The target, triosephosphate isomerase from Chloroflexota: MTIYIFGNWKMNLTADESVSLAANIQEQTNTIPEIDVCISVFPALPNIYPVYDAINGGNILIGAQNIHTEISGSFTGETSVAMLDGVCAYLLVGHSERRALFQESNANINSKIALAIDFNIRPVLCVGELDYEDNPGVSPDSILSSQLNEALHGLPASKITEILFAYEPLSAIGTGTPMSPELVDRKLKFIKETVAFKSGSTIASKDVAVMYGGSVTPDNATSYLGLKSVDGLLVGGASLVADSFIEICHLAGN

The starting binder, a 118-residue nanobody: ELQLVESGGGLVQAGGSLTVSCAASGRTDGIIAMGWSRQAPGKERELVAVITSDGKKDYADTVKGRFTISRDNAKNTLYLQMNSLKPEDTAMYYCAALRESEEGAVYWGQGTQVTVSG

The predicted pose of the binder on its target:
């Protein structure tokens, strides 16, 4: 069973810093069988090609943090999926920061998913109960179900099987209490079952890959990696610290 | 356990109408969405209509404007009204329900056959 360890670098690192971090991660994780752990980093857009040149042919894959919904056109400043063809294996869509700060809608997410799959780039669809307060009287699970339904709208089961999912825990609770491993396991299981439901039962819930995208560090990683419903980790801040991310990768390989 | 039983399938002429229904029994609390899927011979199963507990509806593009999903909460019964039927609507139609995560599961019925001739 492959465990996915994905590092989202967000808007961090210069090109030289990105190359150094990626090379260090590759050197320190190349003993982990790729069948056991799938490792990908997600550099900021300007850094994708420098990182690719440095690590291509090794065990580390590259993903993009975003694309535009169009293949080309009068969209000054935007990046097309076609510009990433042959370089990126993965694409983040629906990350909470994009939903909150850049108004990424489920319709936009749906278009990006369909487009990425057409270019053999696997989407990583992020979901979470981030707009819970905007929908009084609607349960958190209904918010998750709606995000999944809208993002997957019109996709056949054969395309849905290409998607990886990431759960970003509800930050609006604001309690300071980490989400318990038991609750994480139940939420990821719910996401798997919801995707199976949306596929019309063609996809079994056990075959849906879902990552945990909460606050992950080397100190807490094993609490989540041991859970039945967890297929990987989407790591934020800890992915920018070589020793921390490398340790998480080795913990996943055990 | 939540059980779902479909009924109302049958043979209908092209251009005709048919309603299929799904009776839910057992543990009907905590249902957050119900839907209809269909599987035509040699095709993948596809979700054709969904209704959430708050009444929002969504349809596959192939049936939008012709099919109407509805739910009678008092009877725990889901309906799919199918109008302007075409031969390509011929399929086994399955009822589905999604329950909240604490007991989280997707539940399916055994299906009801709809055949559109002509």
């Amino acid at each position: 069973m492959t465990i996915y360890i994905f590092g989202n670098w967000k808007m961090n690192l210069t090109a030289d810093e990105s190359v150094s971090l990626a090379a260090n991660i590759q050197e320190q994780t190349n003993t982990i069988p790729e069948i056991d752990v799938c490792i990908s980093v997600f550099p900021a857009l300007p850094n994708i090609y420098p990182v690719y040149d440095a690590i291509n042919g090794g065990n580390i894959l590259i993903g993009a943090q975003n694309i535009h919904t169009e293949i080309s056109g009068s969209f000054t400043g935007e990046t097309s999926v076609a510009m990433l063809d042959g370089v990126c294996a993965y694409l983040l869509v629906g990350h909470s920061e994009r939903r909150a700060l850049f108004q990424e809608s489920n319709a936009n997410i749906n278009s990006k998913i369909a487009l990425a799959i057409d270019f053999n780039i696997r989407p990583v669809l992020c979901v979470g109960e981030l707009d819970y307060e905007d929908n009084p009287g609607v349960s958190p699970d209904s918010i998750l179900s709606s995000q999944l339904n809208e993002a997957l709208h019109g996709l056949p089961a054969s395309k849905i099987t290409e998607i990886l999912f990431a759960y970003e825990p509800l930050s609006a609770i604001g309690t300071g209490t980490p989400m318990s491993p038991e609750l994480v396991d139940r939420k990821l299981k719910f996401i798997k079952e919801t995707v199976a439901f949306k596929s019309g039962s063609t996809i079994a819930s056990k075959d849906v890959a879902v990552m945990y995208g909460g606050s992950v560090t080397p100190d807490n990683a094993t609490s989540y990696l041991g859970l039945k419903s967890v297929d990987g980790l989407l790591v934020g801040g800890a992915s920018l610290v070589a020793d921390s991310f490398i340790e998480i990768c080795h913990l996943a390989g055990n | 356990e939540l059980q779902l039983v479909e009924s109302g399938g049958g043979l209908v002429q092209a251009g005709g109408s048919l309603t299929v229904s799904c009776a839910a029994s057992g543990r009907t609390d905590g249902i957050i969405a119900m839907g209809w899927s269909r599987q035509a011979p040699g095709k993948e199963r596809e979700l054709v209509a969904v209704i959430t507990s708050d009444g929002k509806k969504d349809y596959a593009d192939t049936v939008k404007g012709r099919f109407t999903i509805s739910r009678d909460n008092a009877k725990n019964t889901l309906y799919l009204q199918m109008n302007s039927l075409k031969p390509e609507d011929t399929a086994m139609y399955y009822c589905a329900a999604l329950r909240e995560s604490e007991e989280g599961a997707v539940y399916w019925g055994q299906g009801t056959q709809v055949t559109v001739s002509g």

The site was largely helical, formed by target residues from V138 to A157 and from R186 to T202. The first stretch offered mostly polar side chains, while the second presented the aromatic rings of F190 and F197. Numbering runs sequentially along each chain and follows no antibody scheme.

All structures and binding outcomes here were predicted, not measured. Each candidate made one replacement in the running best, initially the starting nanobody.

## Candidate 1: Y59T

Binder Y59, in CDR2, only grazed target H153. With Y59T, the modelled complex seemed about as tightly bound, and the replacement was not kept. T59 had no steady partner, although binder V50 now met target F197. The tyrosine had probably contributed little.

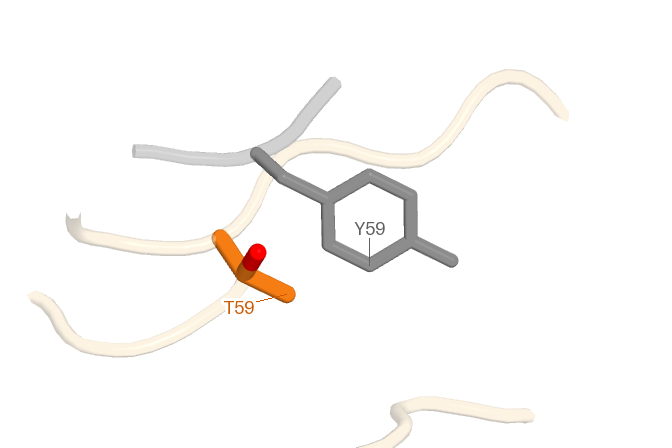
Y59T, with the old side chain gray and the new one orange; target residues, blue in close-ups, are too distant to appear here. These views use one predicted model apiece and draw its polar contacts as dashes; the text counts only contacts that most of the models share.

## Candidate 2: T52F

Binder T52, also in CDR2, had no lasting contact with the target. Predicted binding under T52F was improved, making this the running best. F52 lay against target S145, S146 and N149, and binder V50 met target F197. The larger side chain likely reached a helix surface that threonine had left uncovered.

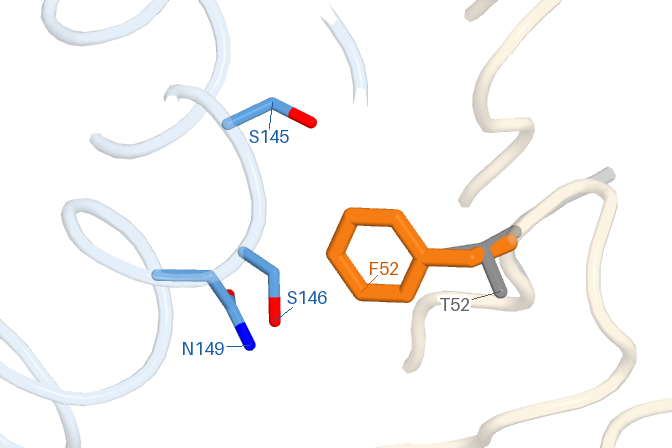
T52F beside target S145, S146 and N149.

## Candidate 3: E100K

In CDR3, binder E100 brushed target S139 and D141. Where E100K was made, computed affinity was roughly preserved, so E100 stayed. K100 only skimmed target D141 and F190. A positive charge can attract aspartate, but this position was apparently too loosely engaged to benefit.

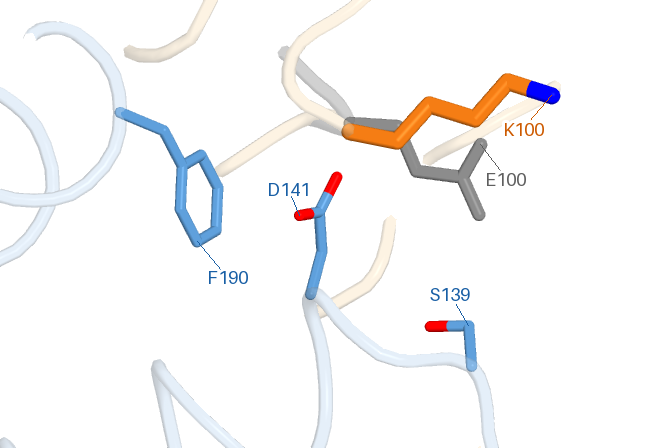
E100K with target S139, D141 and F190.

## Candidate 4: I32R

Binder I32, in CDR1, rested against target D141 and F190. When it came to I32R, predicted binding got much worse, and the running best stood. The variant could not be placed reliably on the target, leaving its contacts unknown. A long, charged side chain may have been hard to accommodate there.

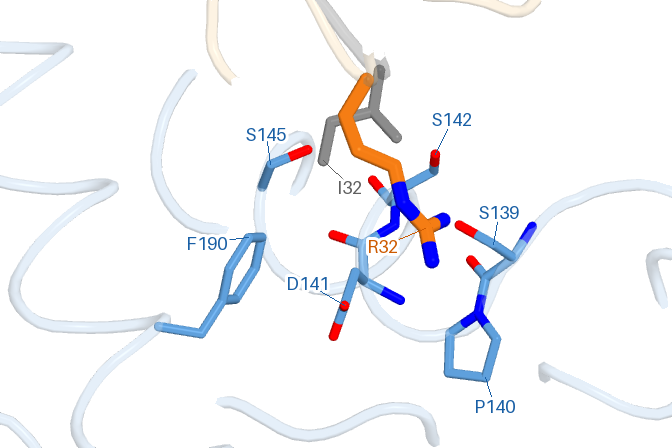
I32R laid onto the earlier design's pose, near target D141, S142 and F190.

## Candidate 5: D58G

Binder D58, in CDR2, hydrogen-bonded to target N149 and H153. Against the running best, D58G was predicted to be far weaker and was dropped. G58 held no steady contact. Binder D61 gained contact with target H153, but binder E44 and R45 let go of target T202. Losing aspartate's hydrogen bonds probably loosened the wider interface.

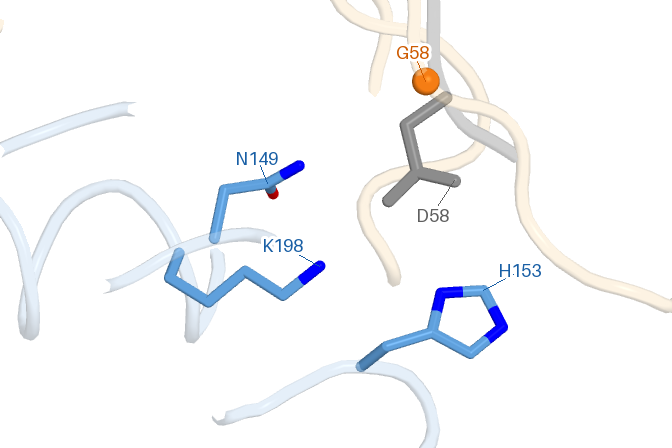
D58G with target N149, H153 and K198.

## Candidate 6: D58S

Serine next replaced the same binder aspartate, the partner of target N149 and H153. With D58S, the modelled complex seemed more loosely bound, so D58 remained. S58 scarcely reached either partner, binder E44 lost target T202, and binder E100 sat near the like-charged target D141. A short hydroxyl side chain appeared to be an incomplete substitute for the carboxylate.

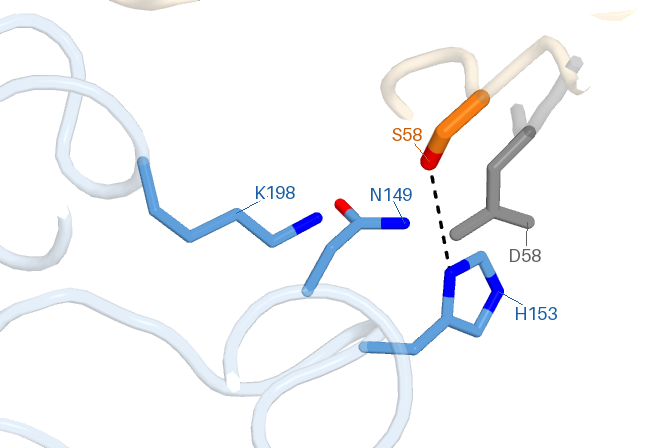
D58S with target N149, H153 and K198.

## Candidate 7: A97W

Binder A97, in CDR3, made only glancing contact with target F197. Predicted binding under A97W was essentially preserved, and alanine was retained. W97 engaged that ring just as lightly despite its bulk, suggesting that the side chain pointed away from the interface.

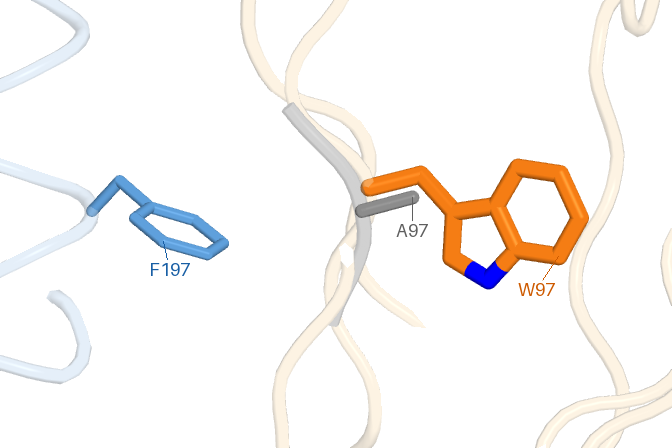
A97W near target F197.

## Candidate 8: I32V

Binder I32 still lay against target D141 and F190. Where I32V was made, computed affinity climbed, and this became the running best. V32 kept both partners and added target S142. Binder S53 also hydrogen-bonded to that serine and binder D54 met target V138, although binder E100 came close to the negative target D141. The smaller hydrophobic group may have let the neighbouring loops settle closer.

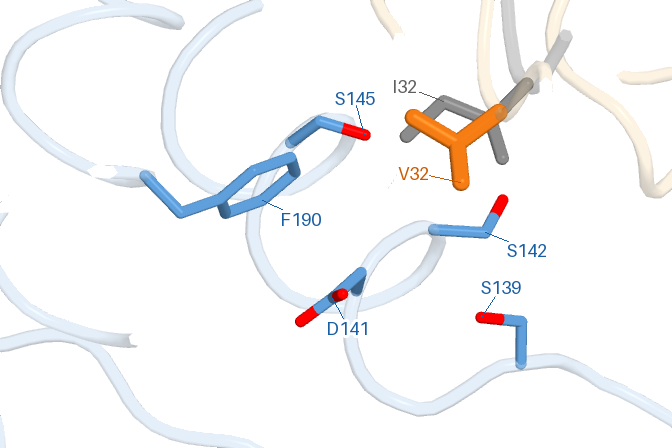
I32V among target S139, D141, S142, S145 and F190.

## Candidate 9: G104P

Binder G104, in CDR3, hardly reached target E193. When it came to G104P, predicted binding got much better, and the replacement was carried forward. P104 nestled against target K189 and F190, and its backbone hydrogen-bonded to that lysine, while binder S53 lost its bond to target S142. Proline plausibly supplied nonpolar surface while restraining the loop in a suitable shape.

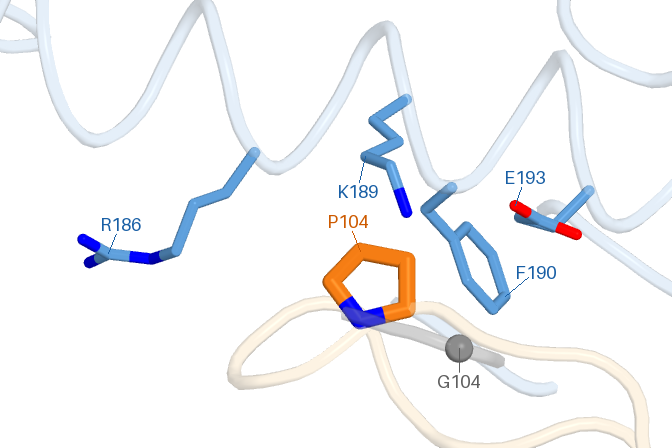
G104P, with the old binder laid onto the new pose, near target R186, K189, F190 and E193.

## Candidate 10: V50Q

Binder V50, in CDR2, leaned on target F197. Against the running best, V50Q was predicted to be weaker and was set aside. Q50 contacted target F197 and K198 and hydrogen-bonded to the backbone of the former. Despite other gains, binder E44, R45 and L47 lost target T202, G200 and F197, respectively. The longer side chain likely disturbed the framework's fit.

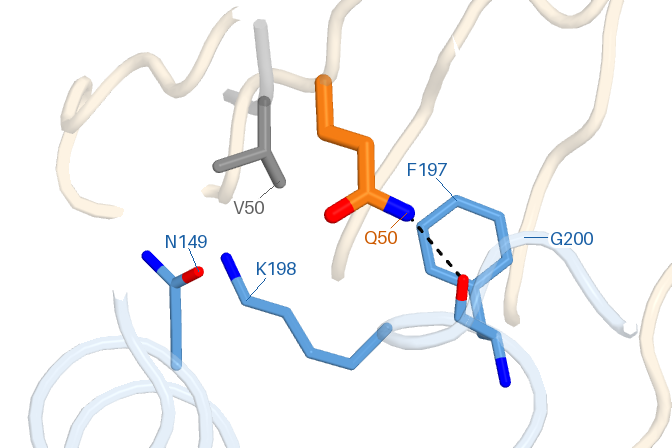
V50Q with target N149, F197, K198 and G200.

## Candidate 11: V50Y

Tyrosine then replaced binder V50, the neighbour of target F197. With V50Y, the modelled complex seemed far more loosely bound, so valine stayed. Y50 still touched that ring and hydrogen-bonded to target N149. However, binder E44 and L47 lost target T202 and F197, and binder D61 lost its hydrogen bond to target H153. As with glutamine, added size apparently cost more than a new hydrogen bond repaid.

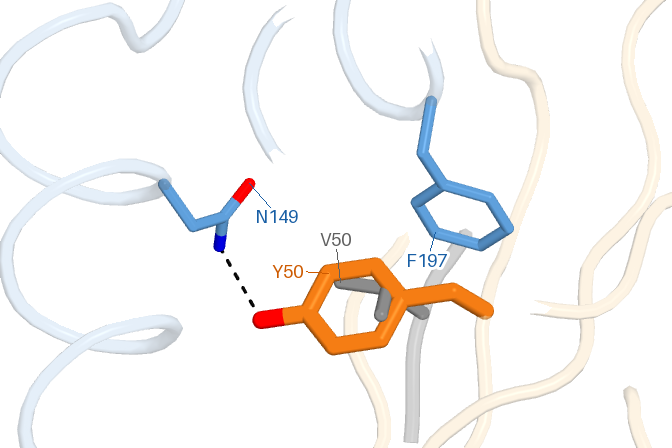
V50Y beside target N149 and F197.

## Candidate 12: P104H

Binder P104 sat against target K189 and F190, with a backbone hydrogen bond to the lysine. Predicted binding under P104H was severely impaired, and proline was kept. H104 merely brushed target E193, which binder L98 no longer contacted. New hydrogen bonds from binder S53, E100 and E103 did not compensate, suggesting that proline's fit and rigidity mattered more.

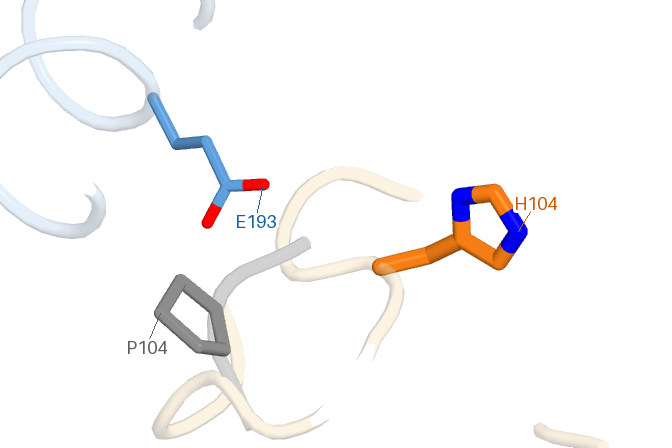
P104H, with the old binder laid onto the new pose, near target E193.

## Candidate 13: A97P

Binder A97 lay just within reach of target F197. Where A97P was made, computed affinity fell sharply, and the running best was unchanged. P97 had no steady contact and the nanobody shifted, separating binder R45, A96 and P104 from target G200, F197 and K189, respectively. Since tryptophan had been tolerated, the likely problem was proline's constrained backbone and missing amide hydrogen.

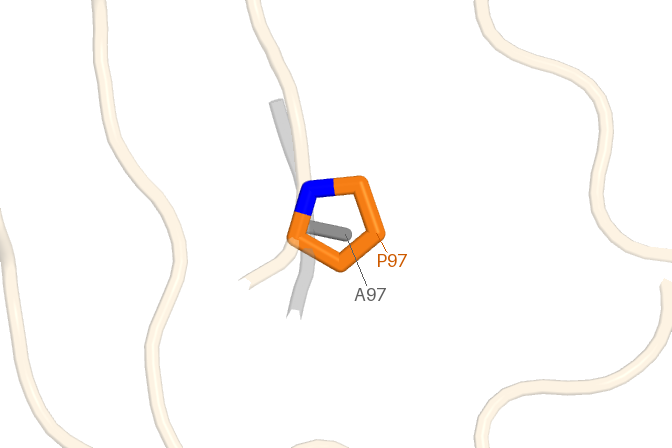
A97P, with the old binder laid onto the new pose and no target residue close enough to draw.

## Candidate 14: D58I

In the running best, binder D58 hydrogen-bonded to target N149. When it came to D58I, predicted binding got much worse, so aspartate was retained. I58 pressed against target N149 and E150 without that bond. Taken with glycine and serine, this suggested that the polar patch needed a well-placed hydrogen-bonding group.

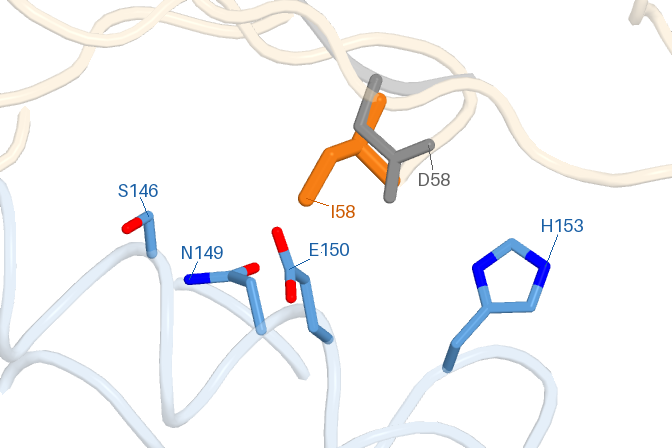
D58I with target S146, N149, E150 and H153.

## Candidate 15: F52Q

Binder F52 covered target S145, S146 and N149. Against the running best, F52Q was predicted to be weaker and was not adopted. Q52 engaged only target S145, forming a hydrogen bond. Binder S53 bonded to target S142, while binder L47 lost target F197. The ring's broad coverage was probably worth more than these polar gains.

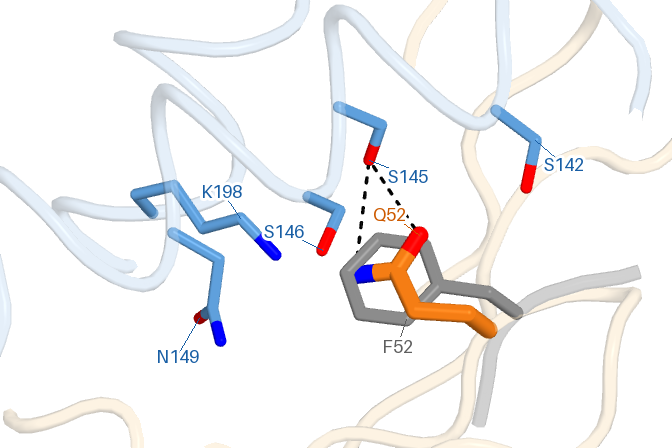
F52Q near target S142, S145, S146 and N149.

## Candidate 16: A33W

Binder A33, in CDR1, abutted target F197. With A33W, the modelled complex seemed much more loosely bound, and alanine stayed. W33 kept that contact and hydrogen-bonded to target T194, while binder D58 formed a salt bridge with target K198. Yet binder E44, R45 and F52 lost target T202, G200 and S146, respectively. The bulky ring may have acted as a wedge.

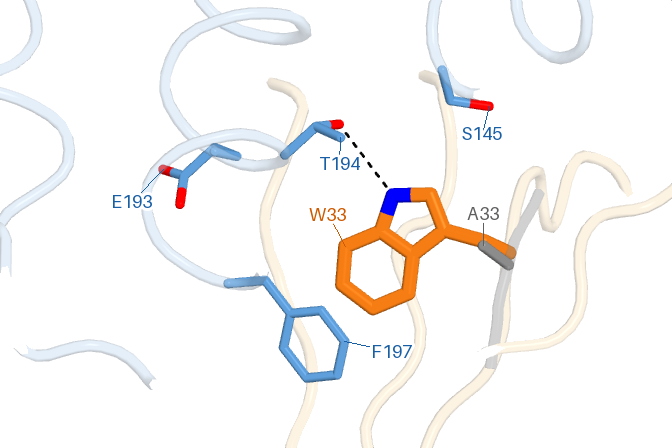
A33W with target S145, E193, T194 and F197.

## Candidate 17: V106K

Binder V106, in CDR3, fitted against target E193 and F197. Predicted binding under V106K was greatly impaired, and the replacement was discarded. K106 touched target A196 instead, forming no salt bridge with target E193, and binder P104 lost target F190. Lysine apparently could not reproduce valine's compact hydrophobic fit.

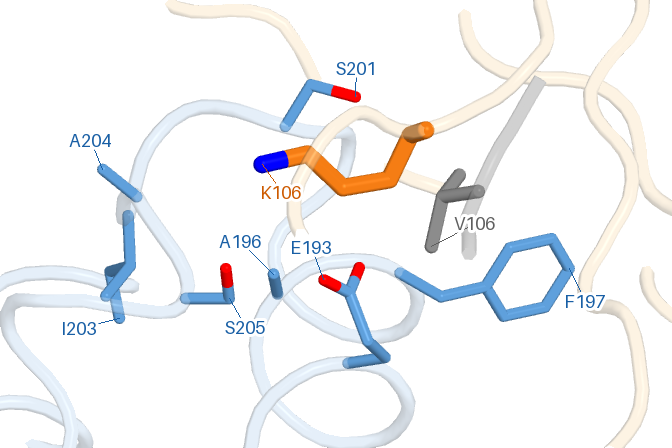
V106K near target E193, A196, F197 and S201.

## What the predictions favored

The best design overall carried I32V, T52F and G104P and was predicted to bind far better than the start: ELQLVESGGGLVQAGGSLTVSCAASGRTDGIVAMGWSRQAPGKERELVAVIFSDGKKDYADTVKGRFTISRDNAKNTLYLQMNSLKPEDTAMYYCAALRESEEPAVYWGQGTQVTVSG

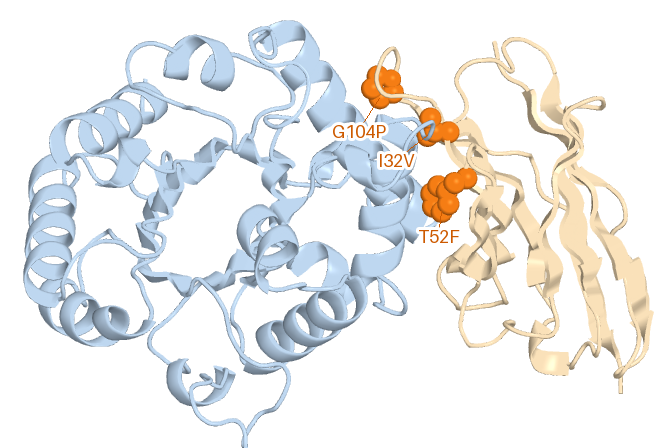
The whole final complex, with the target pale blue, the binder pale orange and side chains that differ from the start as orange spheres.

The predictions favored a close nonpolar fit around target F190 and F197, supplied by binder V32, A33, L47, V50, A96, L98, P104 and V106. Among the variants tried, binder positions 32, 33, 50 and 106 did best with compact hydrophobic side chains, and position 104 with proline.

Along the target's polar helix, they favored an aromatic ring at binder position 52 and a hydrogen-bonding aspartate at 58. Other contacts were never varied: binder K56 formed a salt bridge with target E150, binder S101 hydrogen-bonded to target D141, and binder framework residues E44, R45 and W108 held the target loop from G200 to T202.

The binder replacements to avoid, by these predictions, were long or bulky side chains at 32, 33, 50 and 106, proline at 97, and the loss of F52, D58 or P104. A new hydrogen bond was generally not favored when it came at the expense of the surrounding fit.